The site on this BTB domain-containing protein from Dothideomycetes posed a problem of mixed chemistry. An isoleucine-rich helix and the loop after it formed a greasy patch beside a tryptophan, lysines and aspartates, so a binder had to bury nonpolar surface while accommodating nearby charges. No binding was measured: all structures and outcomes here were computational predictions.

Target sequence: MAAENFIRDLSKYLFAGNLSDLTLTFGEKSWQIHKALACCHSTWFEKAVIIIIIIFPFEKAVNSGFKESQSGVITLNDDPEFANAIDCIVSYFYNAGYNASQYDISESLLHAQVATMADKYDCASLYKLARTSFAGTVYAIESNDWIAVAAFIYNCTTTDSPAHQELRGLVVAAVAKRPSVLKSILQMEHESGLLRSTADLAIDLLLIRPYIWAG

Starting binder sequence: SPSSYSEERYDRYLIDSVILTLRQRAAADPANAPKYREAIEILKNPRLSFEEKVARIKAAANR

Modelled complex:
Amino acid sequence: MAAENFIRDLSKYLFAGNLSDLTLTFGEKSWQIHKALACCHSTWFEKAVIIIIIIFPFEKAVNSGFKESQSGVITLNDDPEFANAIDCIVSYFYNAGYNASQYDISESLLHAQVATMADKYDCASLYKLARTSFAGTVYAIESNDWIAVAAFIYNCTTTDSPAHQELRGLVVAAVAKRPSVLKSILQMEHESGLLRSTADLAIDLLLIRPYIWAG
Amino acid sequence: SPSSYSEERYDRYLIDSVILTLRQRAAADPANAPKYREAIEILKNPRLSFEEKVARIKAAANR
């Protein structure tokens, strides 16, 4: 179909970094991206571009004496473990999706990380995609992976955000549906320390206890 | 799904990240550092909406 080929060809050309006008940095990583794609998918980027780049475009040129079109720079300040999630956000801007299997972590953990970052950067469509992908994988998590996913979710979320509450709710619902997961968590508590170090998780599991009893 | 964001929490994340970037610019561009610092103080004012912040920062940048 001509529209699909047009979009694919344009996306591939731009994703390669051609005609980039914005540098995104995160620790030692950087991406050459396009303001239009970042801003149309993220109100956070739109507002950041207005203040950092649009309001002060000539400050850099006047100061440096360089010809221009020097790309603006936006620096993200997150825990380094989110580098894969930021890469997924960038992929989303060009491909309307991301490939969770290309990273050296479980797909459930990656989806949780992407959902957390998409929420932070107000990328609502990506948040919905990542949350749905996480929900689709969370019931299939093996016991050892589940401890890592639960620890991540509760360490990186708060009760202040509806999105964070949704993610916590998916973790708790998976335990409620699979009593063997709770038994495994309790059996491994001596070694993992998951409940001891994550009071909010322990509380949330206690609050669903009547629903678990019925099963 | 219900809105995933509170306007206050969202603005806090934005404001913190933008301030970090403006501080880095002030260090790299000393001649314009007062403009970046003024923008930072405007961003820190919790009584201003985003649109009010943009308007004041724009005015400061143009002086």

The binder was a 63-residue miniprotein with three helices. Its first helix ran from the target's charged residues onto the nonpolar patch, where the other two joined it. Each mutant was made from, and compared with, the best design so far, termed the incumbent.

## Mutant 1

The binder was changed from P to M at position 2, a loop residue with no steady target contact, and from F to A at position 50, where the third helix rested on target K47 and I51. In the model, the pair rendered the binder far less sticky. No reliable pose emerged. Losing the aromatic ring was a plausible cause, although the mutations were not separated.

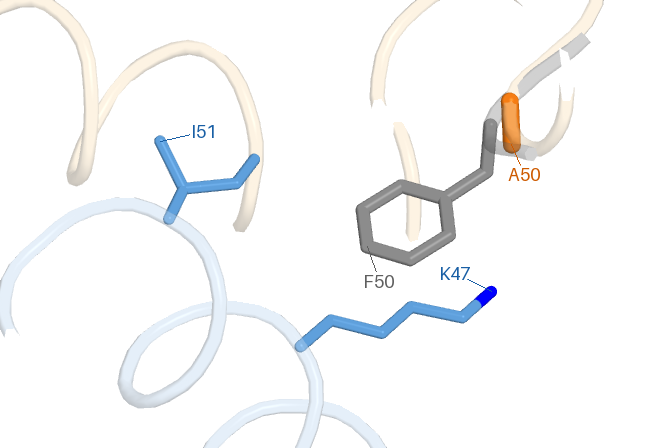
F to A at position 50, overlaid on the earlier pose near target K47 and I51, with the old side chain gray, the new one orange and target residues blue. In every panel, a dashed line is a polar contact in that particular model; the text follows the consensus of the predictions, so the two can differ.

## Mutant 2

A to Y at position 61 replaced a third-helix methyl group that touched target F56. The prediction was that binding weakened greatly. The binder could not be placed with confidence, perhaps because there was too little room for a ring.

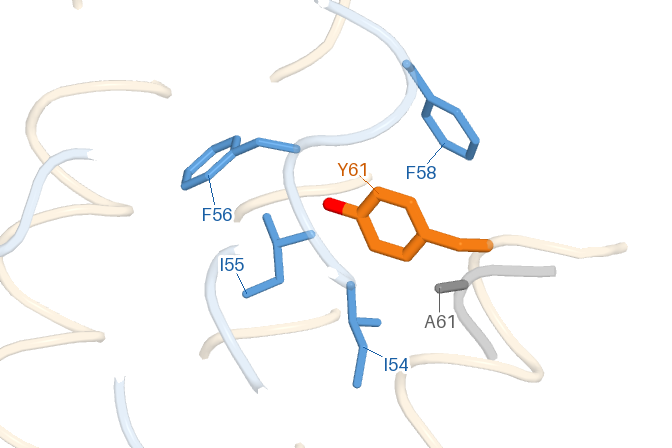
A to Y at position 61, with target I54, I55, F56 and F58.

## Mutant 3

Y to L at position 5 altered a first-helix residue with no persistent target contact. Against the incumbent, predicted binding was judged worse. L5 also made no steady contact, and binder V54 lost its packing on target I50. The contacts did not explain this distant effect.

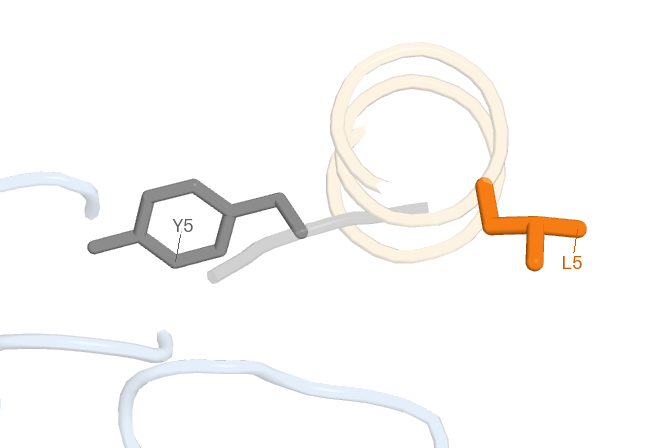
Y to L at position 5, with no target residue near enough to be drawn.

## Mutant 4

P to V at position 2 was tested alone, at the loop site that had no steady hold on the target. The computed call was that binding went down. V2 touched target P162, so an added contact was no guarantee of improvement; the cause of the decline remained unclear.

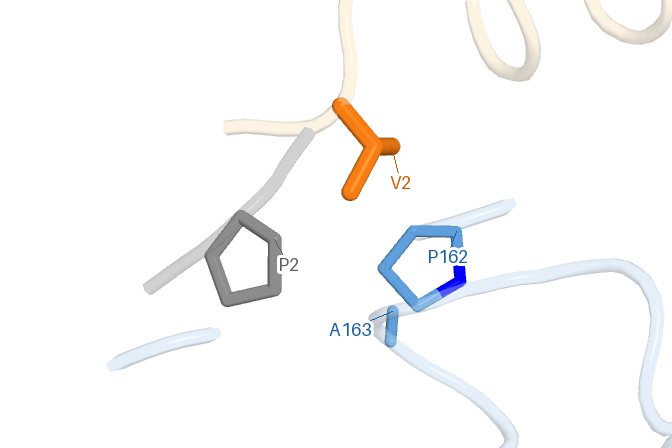
P to V at position 2, with target P162 and A163.

## Mutant 5

F to T at position 50 replaced the ring lying on target K47 and I51. With this mutation, the modelled association seemed to deteriorate sharply. No dependable pose was found. A short, polar threonine probably could not cover the isoleucine and the lysine's hydrocarbon stem.

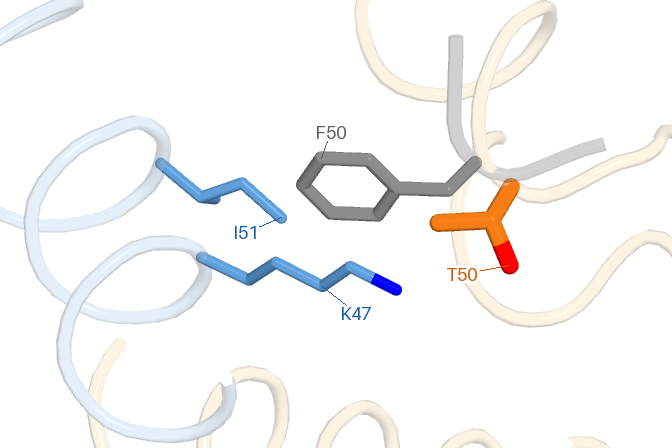
F to T at position 50, overlaid on the earlier pose near target K47 and I51.

## Mutant 6

L to I at position 20 reshaped a first-helix side chain resting on target N77. The binder was predicted to be about as sticky as before. I20 kept that contact, and binder K58 gained one with target I55. The position apparently accepted either isomer, and the incumbent retained L20.

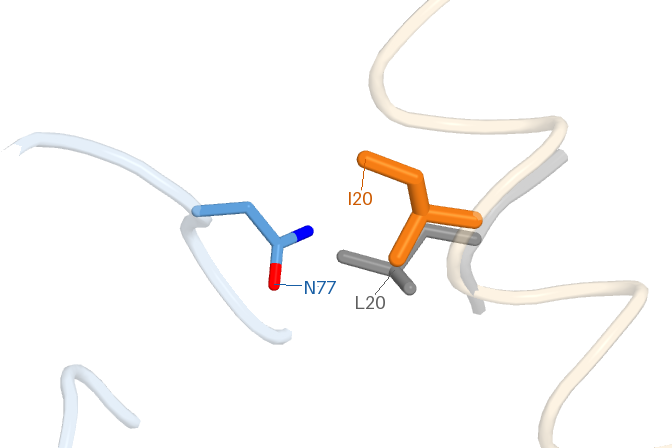
L to I at position 20, with target N77.

## Mutant 7

R to E at position 25 was combined with F to L at position 50. Binder R25 had packed on target I52 and hydrogen-bonded to its backbone, while F50 covered target K47 and I51. Binding was expected to weaken. The pose was uncertain. Glutamate cannot donate arginine's hydrogen bond, and leucine offers less surface than phenylalanine, so either could have contributed.

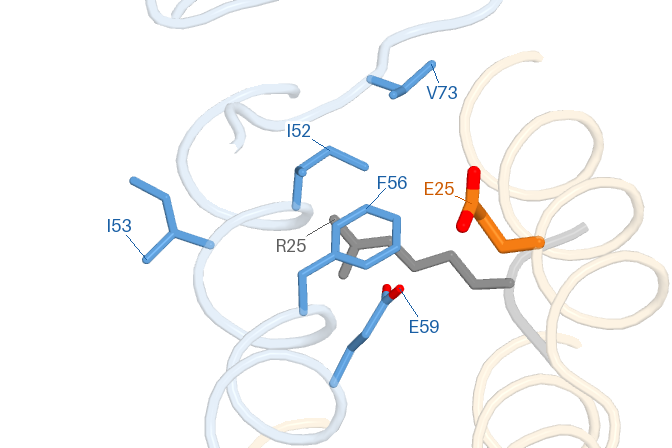
R to E at position 25, with target I52, I53, F56, E59 and V73.

## Mutant 8

Q to S at position 24 accompanied A to I at position 61. Binder Q24 had hydrogen-bonded to target T75, and A61 had touched target F56. Relative to the incumbent, computed binding was rated worse. No trustworthy pose resulted. Crowding at position 61 would agree with mutant 2, but serine may also have been too short to reach T75.

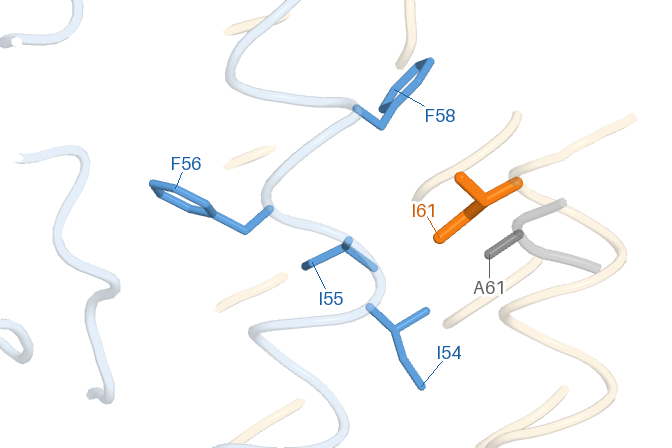
A to I at position 61, with target I54, I55, F56 and F58.

## Mutant 9

The second helix received A to K at position 39 and L to M at position 43. A39 had packed on target F56, whereas L43 only grazed target I51. The prediction had binding down steeply. The model settled on no convincing pose. A long, charged lysine beside F56 was the likelier cause, though it was not tested alone.

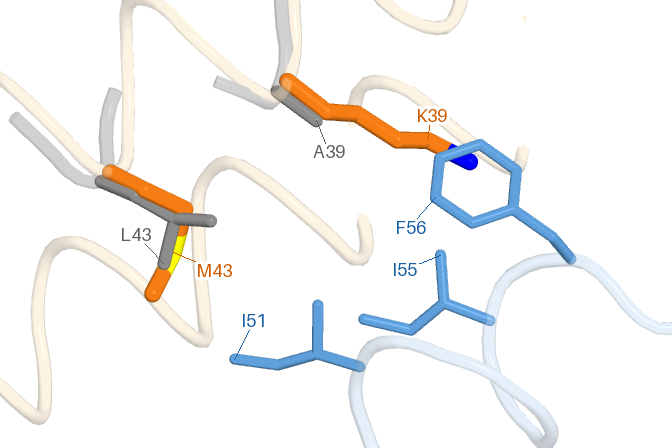
A to K at position 39 and L to M at position 43, overlaid on the earlier pose near target I51, I55 and F56.

## Mutant 10

I to E at position 57 changed a third-helix residue packed against target I55 and F56. The predicted association appeared to deteriorate. Placement of the binder was unreliable, plausibly because a carboxylate is costly to bury against nonpolar side chains.

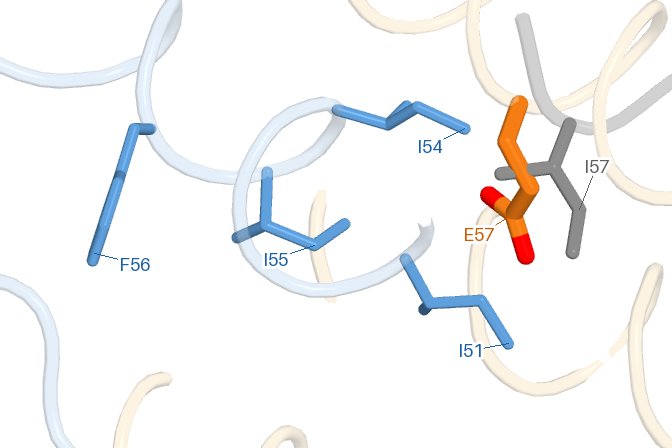
I to E at position 57, with target I51, I54, I55 and F56.

## Mutant 11

Y to T at position 10 was paired with I to T at position 57. Binder Y10 had lain on target D122, and I57 on target I55 and F56. Together they made the modelled binder less sticky. T10 touched target W44 instead of D122, while T57 kept the isoleucine's partners. Both side chains were smaller and may have buried less surface.

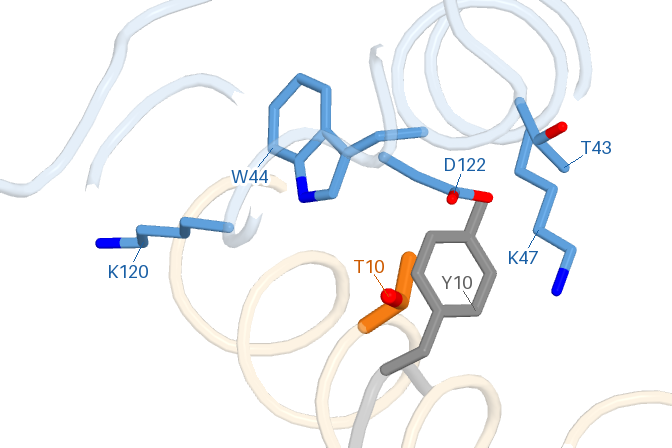
Y to T at position 10, with target T43, W44, K47, K120 and D122.

## Mutant 12

I to L at position 57 moved the branch point of the side chain contacting target I55 and F56. The model suggested that this strengthened binding. L57 kept both partners and also reached target I51. Binder K35 gained contact with F56, and binder K58 and A61 with I55, although binder L22 lost F56. Leucine's shape probably seated the helix better while preserving the nonpolar bulk that glutamate and threonine lacked. This mutant became the incumbent.

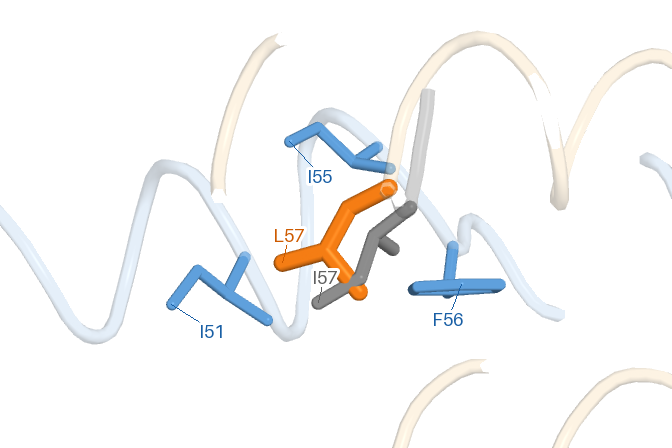
I to L at position 57, with target I51, I55 and F56.

## Mutant 13

The first helix received Y to R at position 10 and L to Q at position 14. In the incumbent, Y10 hydrogen-bonded to target D119 and packed on D119 and D122, while L14 sat against target W44, K47 and A48. Predicted binding was judged far worse.

R10 formed salt bridges with both aspartates and Q14 kept the leucine's neighbors, but the pose shifted. Despite some new packing elsewhere, binder V18 and T21 lost target I52, and R25 lost its hydrogen bond to that residue's backbone. The new ion pairs may not have offset that displacement or the burial of a polar amide.

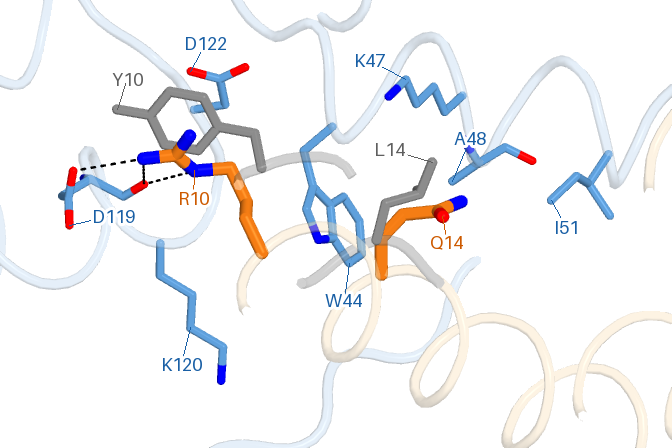
Y to R at position 10 and L to Q at position 14, with target W44, K47, A48, D119, K120 and D122.

## Mutant 14

S to D at position 17 altered a first-helix residue touching target W44. The computed verdict was that binding went up. D17 stayed against W44 and added a salt bridge to target K120. Unlike the glutamate at position 57, this carboxylate had a positive partner, which probably explained the gain. The new incumbent carried D17 and L57.

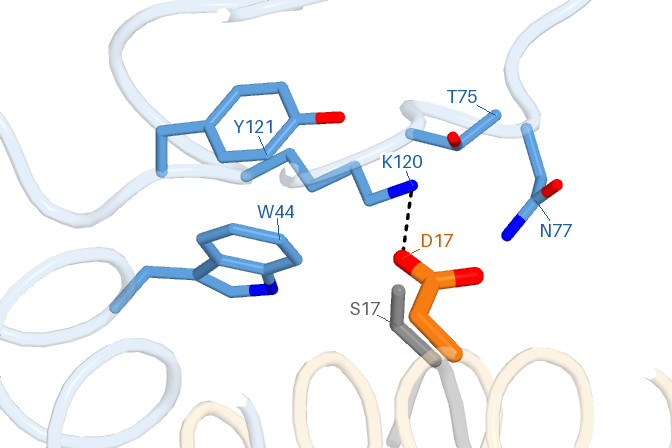
S to D at position 17, with target W44, T75, N77, K120 and Y121.

## Mutant 15

F to V at position 50 put a small hydrocarbon in place of the ring on target K47 and I51. The modelled association seemed to worsen markedly. V50 made no lasting target contact, and binder V54 lost target I50. Together with the earlier substitutions here, this suggested that the position needed reach as well as hydrophobicity.

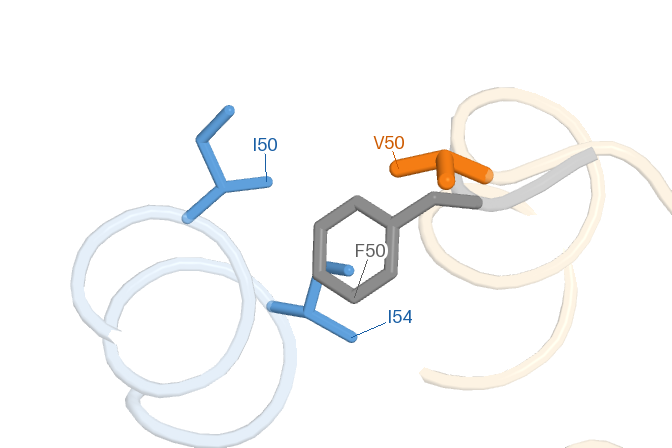
F to V at position 50, with target I50 and I54.

## Mutant 16

D to A at position 17 replaced the side chain that touched target W44 and paired with target K120. The binder was predicted to become much less sticky. A17 still touched W44, but the salt bridge disappeared, supporting a role for the charge. Binder V54 also lost target I50, while Y10 gained a hydrogen bond to the backbone of target D119.

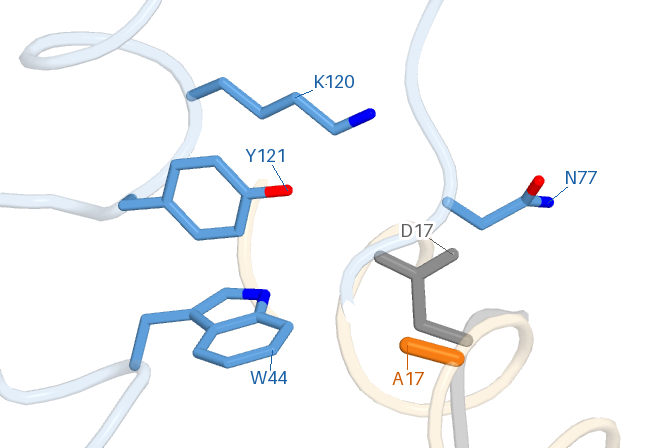
D to A at position 17, with target W44, N77, K120 and Y121.

## Mutant 17

L to V at position 14 was combined with T to M at position 21. Binder L14 had contacted target W44, K47 and A48, and T21 only target I52. The expectation from the model was stronger binding.

V14 retained the leucine's partners, while M21 stretched across target W44, I52, I74 and T75. Binder D17 gained a hydrogen bond to W44, V18 reached A48, and L22 reached I52. Methionine may have filled vacant space while valine let the helix settle, but neither was tested alone. Both mutations entered the incumbent.

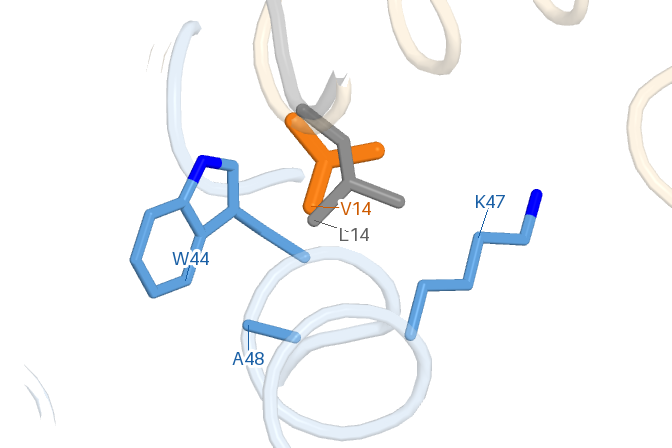
L to V at position 14, with target W44, K47 and A48.

## Mutant 18

D to S at position 17 and M to T at position 21 restored the starting residues. Binder D17 had engaged target W44 and K120, and M21 had spanned target W44, I52, I74 and T75. Against the incumbent, predicted binding was rated worse. S17 kept only its packing on W44, and T21 only I52. Binder V18 and L22 lost their recent gains, although Y5 touched target D160. The lost polar bonds and reduced packing may both have mattered.

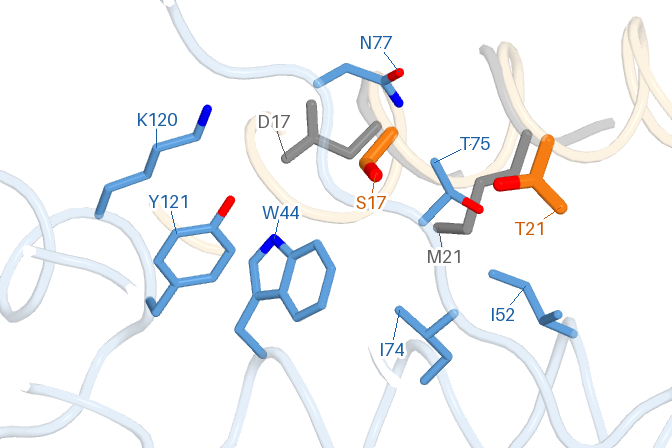
D to S at position 17 and M to T at position 21, with target W44, I52, I74, T75 and K120.

## What the predictions favored

The best design was mutant 17, carrying V14, D17, M21 and L57. It was predicted to bind far better than the starting design, with a confidently modelled interface.

Final binder sequence: SPSSYSEERYDRYVIDDVILMLRQRAAADPANAPKYREAIEILKNPRLSFEEKVARLKAAANR

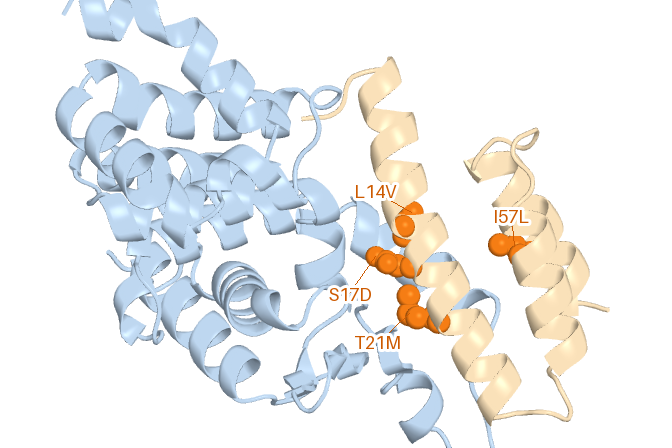
The final complex, with the target pale blue, the binder pale orange and side chains differing from the start shown as orange spheres.

On the nonpolar patch, the predictions favored a large aromatic at binder position 50 against target K47 and I51, leucine at 57 across target I51, I55 and F56, and small alanines at 39 and 61 beside F56, although position 39 was changed only in a pair. Along the first helix, they favored aspartate at 17 to engage target K120 and W44, and the combination of nonpolar valine at 14 with a long methionine at 21. Binder Y10, near target D119 and D122, and R25, bonded to the target backbone at I52 and F56, were best retained, though again on evidence from paired mutations.

The changes to avoid were shrinking position 50, enlarging position 61, stripping the charge from position 17 and placing charged or polar groups against the nonpolar patch. Added contacts, even salt bridges, did not ensure better predicted binding when the surrounding packing was disturbed.